# Reshaping a nanobody against a bacterial TIGR03067 protein

The surface this nanobody covers is a stretch of beta strands and neighbouring loops, where aromatic side chains mingle with polar and charged ones. It belongs to a bacterial TIGR03067 domain-containing protein, possibly just one domain of it.

Target: MTASAFAQSAGPLTGTWTGDWGPSPTDRNNVTVELKWDGKSLTGTVNPGPNAVALQKSTFDAKTGAVHMEADAKSYGGRTVHYLIDGKVSGNTMTGSWNHDNRKGDFKITKK

Starting nanobody: QVQLQESGGGLVQAGGSLRLSCTYSGQIDYDAAMGWFRQAPGKERETVATIFNVLGSTQYADAVKGRFTISRDNAKDTVYLEMNSLKPEDTAVYYCASFRRRGGRIANPNWGQGTQVTVSS

Predicted structure:
């Protein structure tokens, strides 16, 4: 009976998370997030590869499953776009919201 | 006035590679999407690859997945299309565009002049 309780806890964050994000159900962007969690620190990269963006800040609360991530990326003309990303881990799924410049939406990603 | 200029097209044998470049100038929306499109003779222009935002989210047509890569270098005001394992059916005029998404569709596109890619067997 105790084995089923382990299946309900948040899984380890380290790994490749894939899914989508966007401002509406019809406007979705594919995304891959690589995360590394060592028990105290969370680090990661959005869309590994030639267009990768490193997470500027990232935290994980193991008691609640809450994840906070921030990312900066340079836009056309050198302007910095700053994303605030808040999620909750349940098993191998993370869901939540993103915000930049008063634009917002949701995301859902799953670890393989 | 946004100006887009494609380069890097040419004639290449099947199985070969090309890299297309698109330089842009003028006022462009800081969060505009960029993409590569193509048009073969007698066919409608079709999406090849899109990079939707500064976080680098991309989408590819099924016919080019695994062979083509879109990327950008905002320090050089340039978007690239790396084309590998080229096939004769990739022959087309390739266009760069900037655009917005509205309801999941392309809106307000600014087109470049196009660059010819010809893949021979």

All structures and binding changes here are computed, and none is confirmed by measurement. Numbering runs sequentially along each chain, without an antibody scheme. Each round makes substitutions in the baseline, the best nanobody so far.

## Round 1: phenylalanine 52 to lysine, serine 57 to tryptophan

In the binder's CDR2, Phe52 grazes target Asn29, and Ser57 hydrogen-bonds to the backbone of target Asn30. Does this pair reduce affinity?

Prediction: Yes, it seems to fall sharply. No reliable bound arrangement emerges. Added charge or bulk could be responsible.

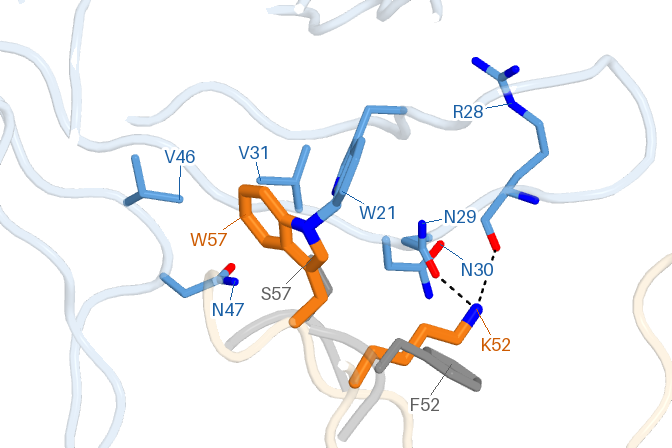
Lysine 52 and tryptophan 57 near target Trp21, Asn29 and Asn30, with old side chains gray, new ones orange and target residues blue. Each close-up shows one of several predicted models, with close polar atoms joined by dashes; the discussion ignores those that don't recur across predictions.

## Round 2: glycine 56 to phenylalanine

CDR2's Gly56 lightly touches target Asn47 and Asn51. Is phenylalanine favourable here?

Prediction: No, strongly unfavourable. The ring reaches target Ala73 and Lys74, while binder Val54 loses target Ala73 and Ser75. It probably displaces its neighbour.

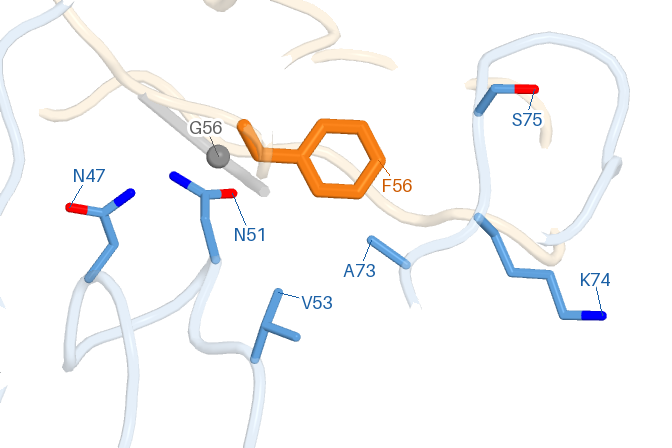
Glycine 56 to phenylalanine, with target Asn47, Ala73 and Lys74.

## Round 3: alanine 32 to isoleucine

CDR1's Ala32 makes a backbone hydrogen bond to target Tyr76. Is isoleucine a gain-of-affinity substitution?

Prediction: No, affinity drops. That bond disappears, as does binder Asp31's salt bridge to target Arg103. The branched side chain may shift the loop.

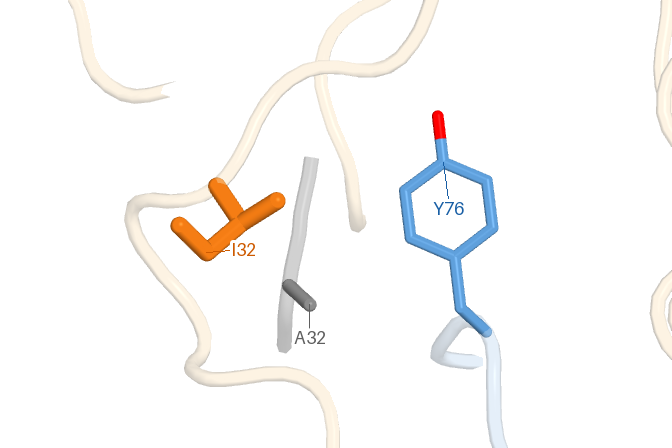
Alanine 32 to isoleucine, beside target Tyr76.

## Round 4: arginine 101 to tyrosine, glycine 103 to histidine

In CDR3, Arg101 hydrogen-bonds to the target's Asn29 and Arg28 backbone, while Gly103 brushes target Thr26 and Asp27. Should we prioritize this pair?

Prediction: No, binding falls. Arginine's bonds vanish and both rings only skim the target, though this round cannot separate their effects.

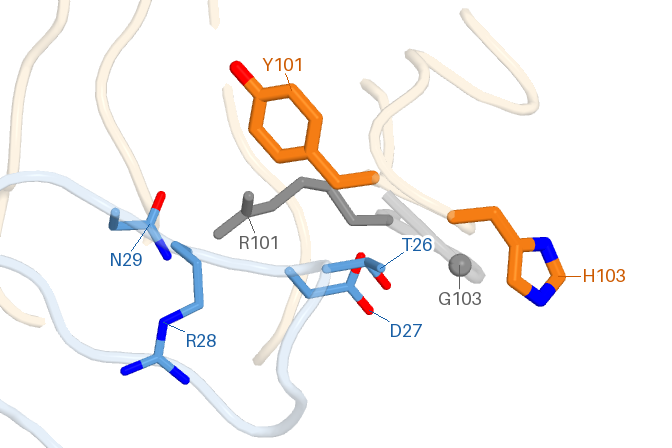
Tyrosine 101 and histidine 103, with target Thr26 through Asn29.

## Round 5: leucine 55 to tryptophan, serine 57 to histidine

CDR2's Leu55 rests against target Trp21, Val53 and Tyr83, its backbone bonded to target Asn47. Ser57 bonds to the backbone of target Asn30. Do these substitutions weaken binding?

Prediction: Yes, apparently by a lot. The complex has no dependable structure. Either ring might overcrowd the site.

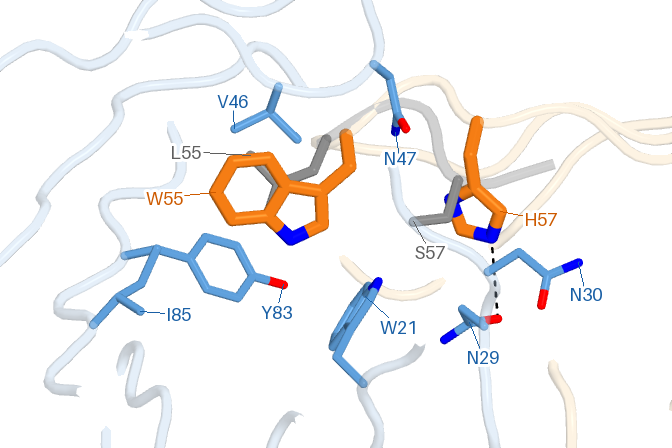
Tryptophan 55 and histidine 57, with target Trp21, Asn30 and Tyr83.

## Round 6: tyrosine 30 to phenylalanine, leucine 55 to asparagine

CDR1's Tyr30 lies against target Ser75, Arg79, Val81 and His100 and hydrogen-bonds to target Asp101. Leu55 occupies the patch around target Trp21. Is this combination favourable?

Prediction: No, highly unfavourable. Placement of the binder becomes uncertain. Losing a hydroxyl or putting an amide in a hydrophobic patch could each contribute.

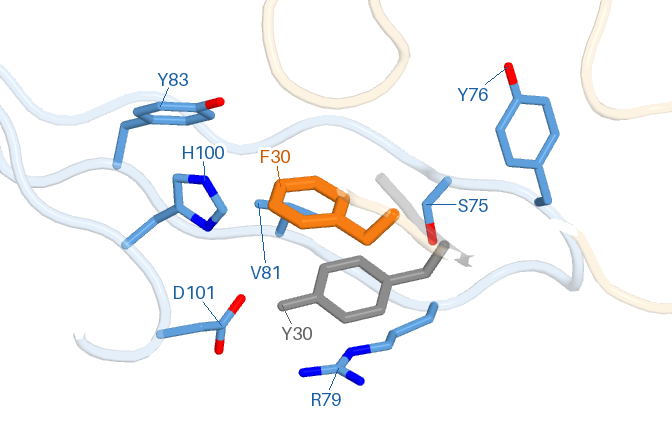
Tyrosine 30 to phenylalanine, overlaid on the baseline's pose near target Val81, His100 and Asp101.

## Round 7: asparagine 53 to aspartate

CDR2's Asn53 sits against target Trp21. Does aspartate bring a gain in affinity?

Prediction: Yes, affinity improves, and this becomes the baseline. Asp53 keeps that contact and adds a hydrogen bond to target Asn29, while binder Tyr30 gains a backbone bond to target Ser75. A carboxylate likely offers a better acceptor in the same space.

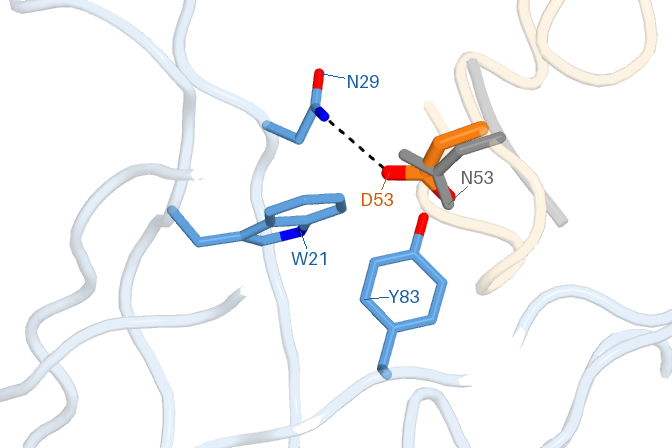
Asparagine 53 to aspartate, with target Trp21 and Asn29.

## Round 8: serine 57 to glycine

In this baseline, Ser57 hydrogen-bonds to the target's Trp21, Asn47 and Asn30 backbone, and touches its Asn29. Is glycine worth prioritizing?

Prediction: No, binding declines. Only a backbone bond to target Asn30 remains here, and binder Asp53 loses its contacts too. The hydroxyl seems to organize a polar network.

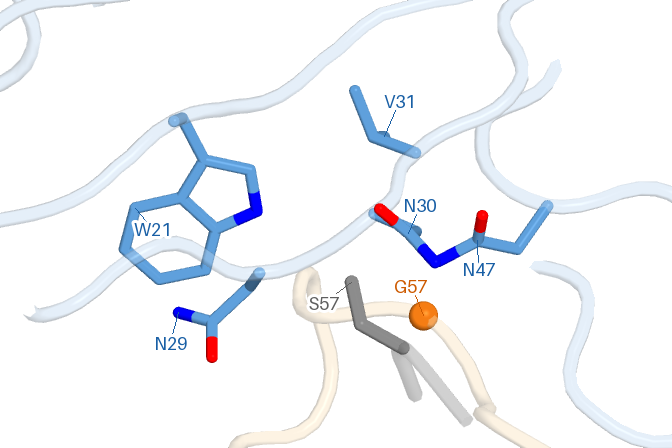
Serine 57 to glycine, with target Trp21, Asn30 and Asn47.

## Round 9: leucine 55 to tyrosine

Leu55 still nestles among target Trp21, Val53 and Tyr83. Does tyrosine reduce affinity?

Prediction: Yes, it seems to plunge. The ring adds target Val46 and Ala71, but binder Tyr30 and Ala32 lose backbone bonds to target Ser75 and Tyr76. Accommodating it may unseat CDR1.

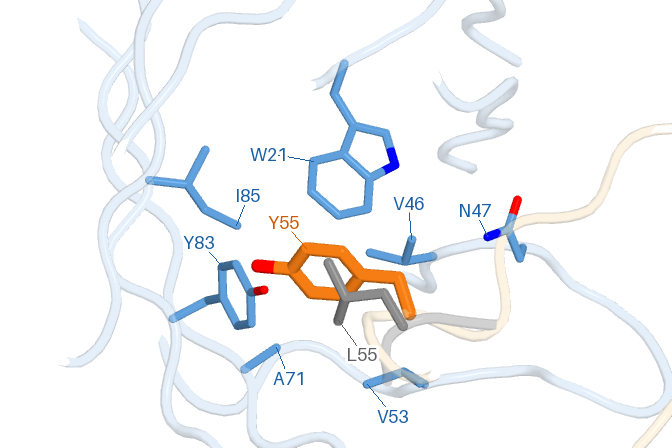
Leucine 55 to tyrosine, with target Trp21, Val46, Ala71 and Tyr83.

## Round 10: leucine 55 to isoleucine

Is leucine's isomer a favourable change against that same target patch of Trp21, Val53 and Tyr83?

Prediction: No, markedly unfavourable. Ile55 trades target Val53 for Val46, and the same CDR1 bonds disappear. With size unchanged, shape appears to be what matters.

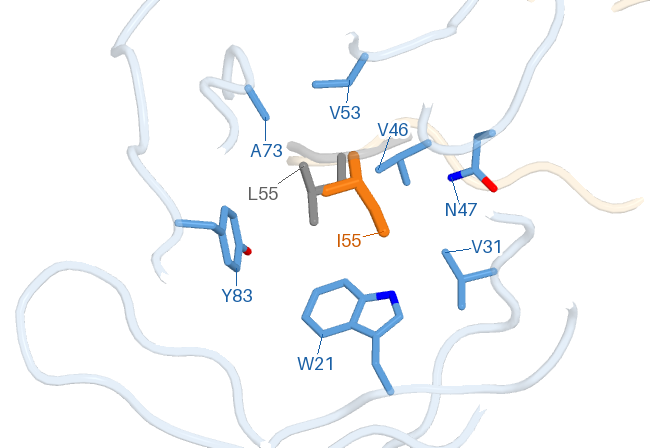
Leucine 55 to isoleucine, with target Trp21, Val46, Val53 and Tyr83.

## Round 11: arginine 101 to proline

CDR3's Arg101 now hydrogen-bonds only to target Asn29. Is proline a gain-of-affinity substitution?

Prediction: No, affinity is essentially unchanged, so the baseline stays. Pro101 merely brushes target Asp27, suggesting that arginine's bond is dispensable.

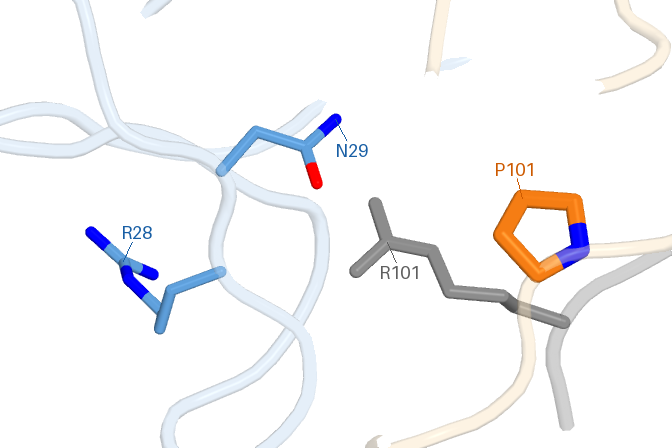
Arginine 101 to proline, with target Arg28 and Asn29.

## Round 12: glycine 103 to phenylalanine

CDR3's Gly103 skims target Thr26 and Asp27. Should phenylalanine be a priority?

Prediction: No particular reason, as binding holds about level and the baseline stands. The ring only grazes target Thr26, probably finding little to grip.

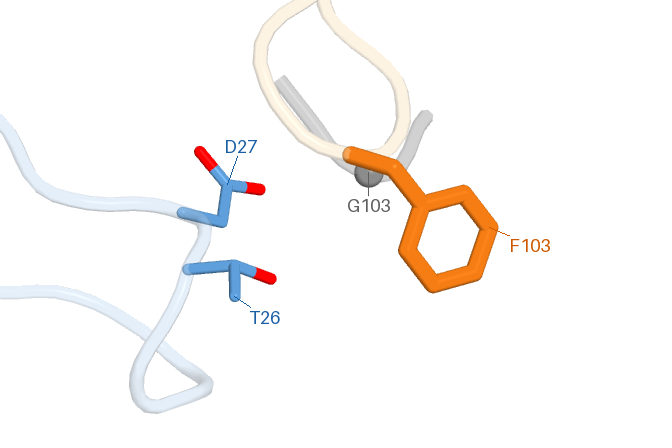
Glycine 103 to phenylalanine, with target Thr26 and Asp27.

## Round 13: arginine 101 to tyrosine

Arg101 bonds to target Asn29. Does tyrosine, this time alone, lower affinity?

Prediction: Yes, it seems to. Tyr101 makes only glancing contact with target Asp27 and Asn29. Proline also gives up arginine's bond, so that loss does not explain the difference.

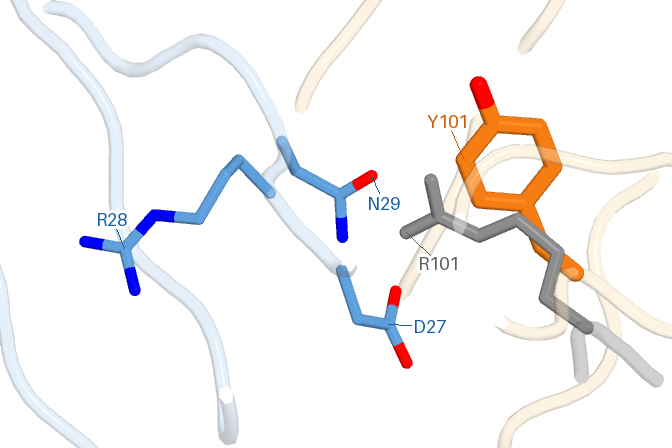
Arginine 101 to tyrosine, with target Asp27, Arg28 and Asn29.

## Round 14: aspartate 53 to glutamine, leucine 55 to isoleucine

Asp53 engages target Trp21 and Asn29, and Leu55 contacts target Trp21, Val53 and Tyr83. Are these substitutions favourable together?

Prediction: No, very unfavourable. Gln53 abandons both partners and grazes target Tyr76, while Ile55 again loses target Val53. Isoleucine alone is expected to be very costly, leaving glutamine's share unclear.

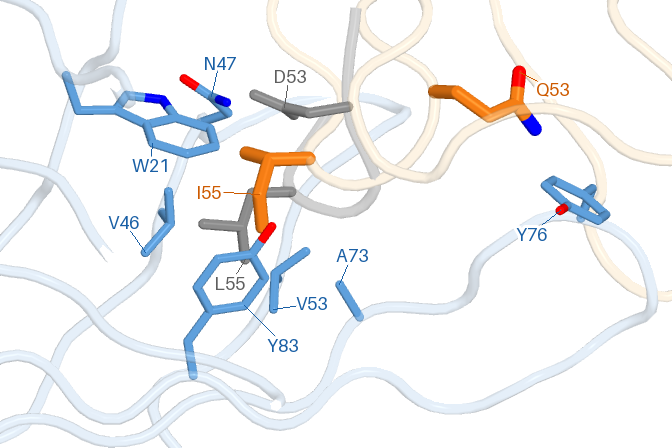
Glutamine 53 and isoleucine 55, with target Trp21, Tyr76 and Tyr83.

## Round 15: glycine 103 to alanine

Gly103 has only fleeting contact with target Thr26 and Asp27. Does alanine raise affinity?

Prediction: No, affinity is about the same, and glycine stays. Ala103 makes no lasting contact, consistent with a tolerant position at the rim.

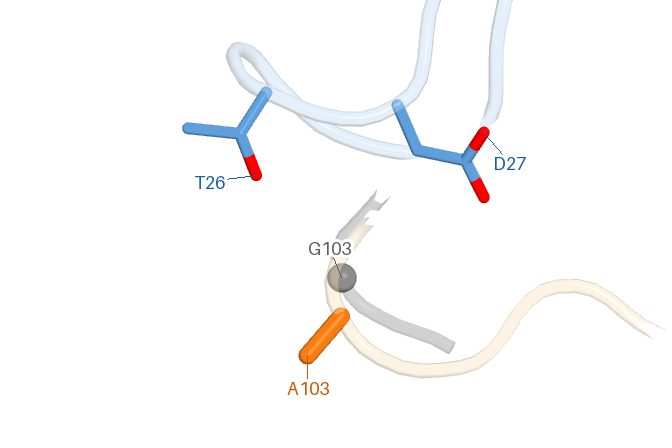
Glycine 103 to alanine, with target Thr26 and Asp27.

## Round 16: valine 54 to leucine

CDR2's Val54 presses on target Ala73, Ser75, Val81 and Tyr83. Should we prioritize leucine?

Prediction: Yes, binding rises, giving a new baseline. Leu54 keeps all but Ala73. Binder Gly56 gains a backbone bond to target Asn47, and binder Tyr30 exchanges its bond to target Ser75 for one to His100. The longer side chain may seat the loop better.

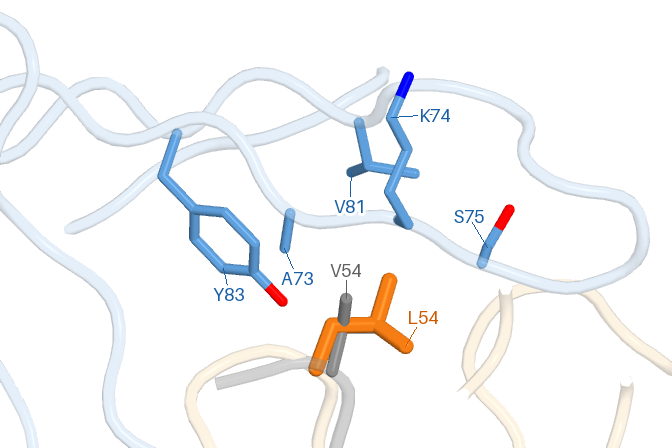
Valine 54 to leucine, with target Ser75, Val81 and Tyr83.

## Round 17: phenylalanine 52 to leucine, alanine 107 to valine

CDR2's Phe52 now leans on target Asn29, while CDR3's Ala107 has no stable target contact. Does this pair reduce affinity?

Prediction: No, it seems to increase, and both substitutions are kept. Leu52 still meets target Asn29, Val107 stays clear, and binder Tyr30 regains its bond to target Asp101. The contacts do not reveal which substitution helps.

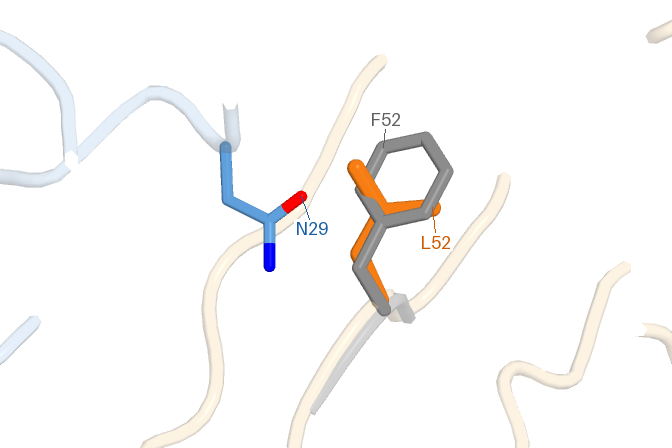
Phenylalanine 52 to leucine, beside target Asn29.

## The final design

The best nanobody carries Leu52, Asp53, Leu54 and Val107. It has a confidently modelled interface and is predicted to bind far better than the start.

Final nanobody: QVQLQESGGGLVQAGGSLRLSCTYSGQIDYDAAMGWFRQAPGKERETVATILDLLGSTQYADAVKGRFTISRDNAKDTVYLEMNSLKPEDTAVYYCASFRRRGGRIVNPNWGQGTQVTVSS

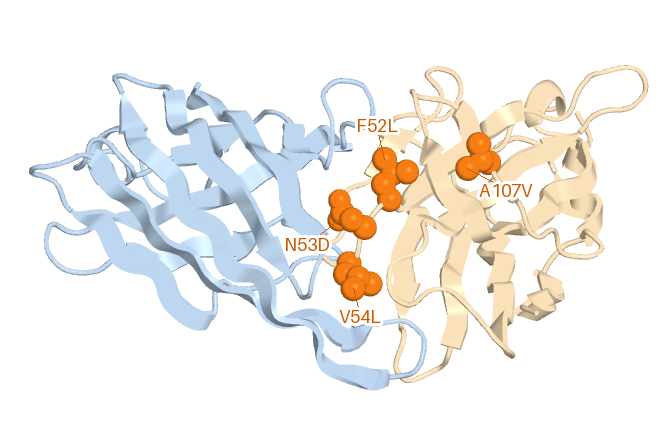
The final complex, with the target pale blue, the binder pale orange and the changed side chains as orange spheres.

## What this target wants

The predictions favor a closely fitted CDR2. Binder positions 54 and 55 suit leucine, covering the target's Val81, Tyr83, Trp21 and Val53. Around them, Asp53 and Ser57 supply short hydrogen-bonding side chains for target Trp21, Asn29 and Asn47, and position 56 does well as glycine. Leu52 and Val107 are supported only as a pair.

In CDR1, the models favor a small residue at 32 beside target Tyr76, and they show Tyr30 bonding to target His100 and Asp101 and Asp31 pairing with target Arg103. CDR3 looks more forgiving, especially at 103.

The predictions argue against bulk at binder positions 32 and 56, removing the hydroxyl at 57, tyrosine at 101, and replacing Leu55, even with isoleucine.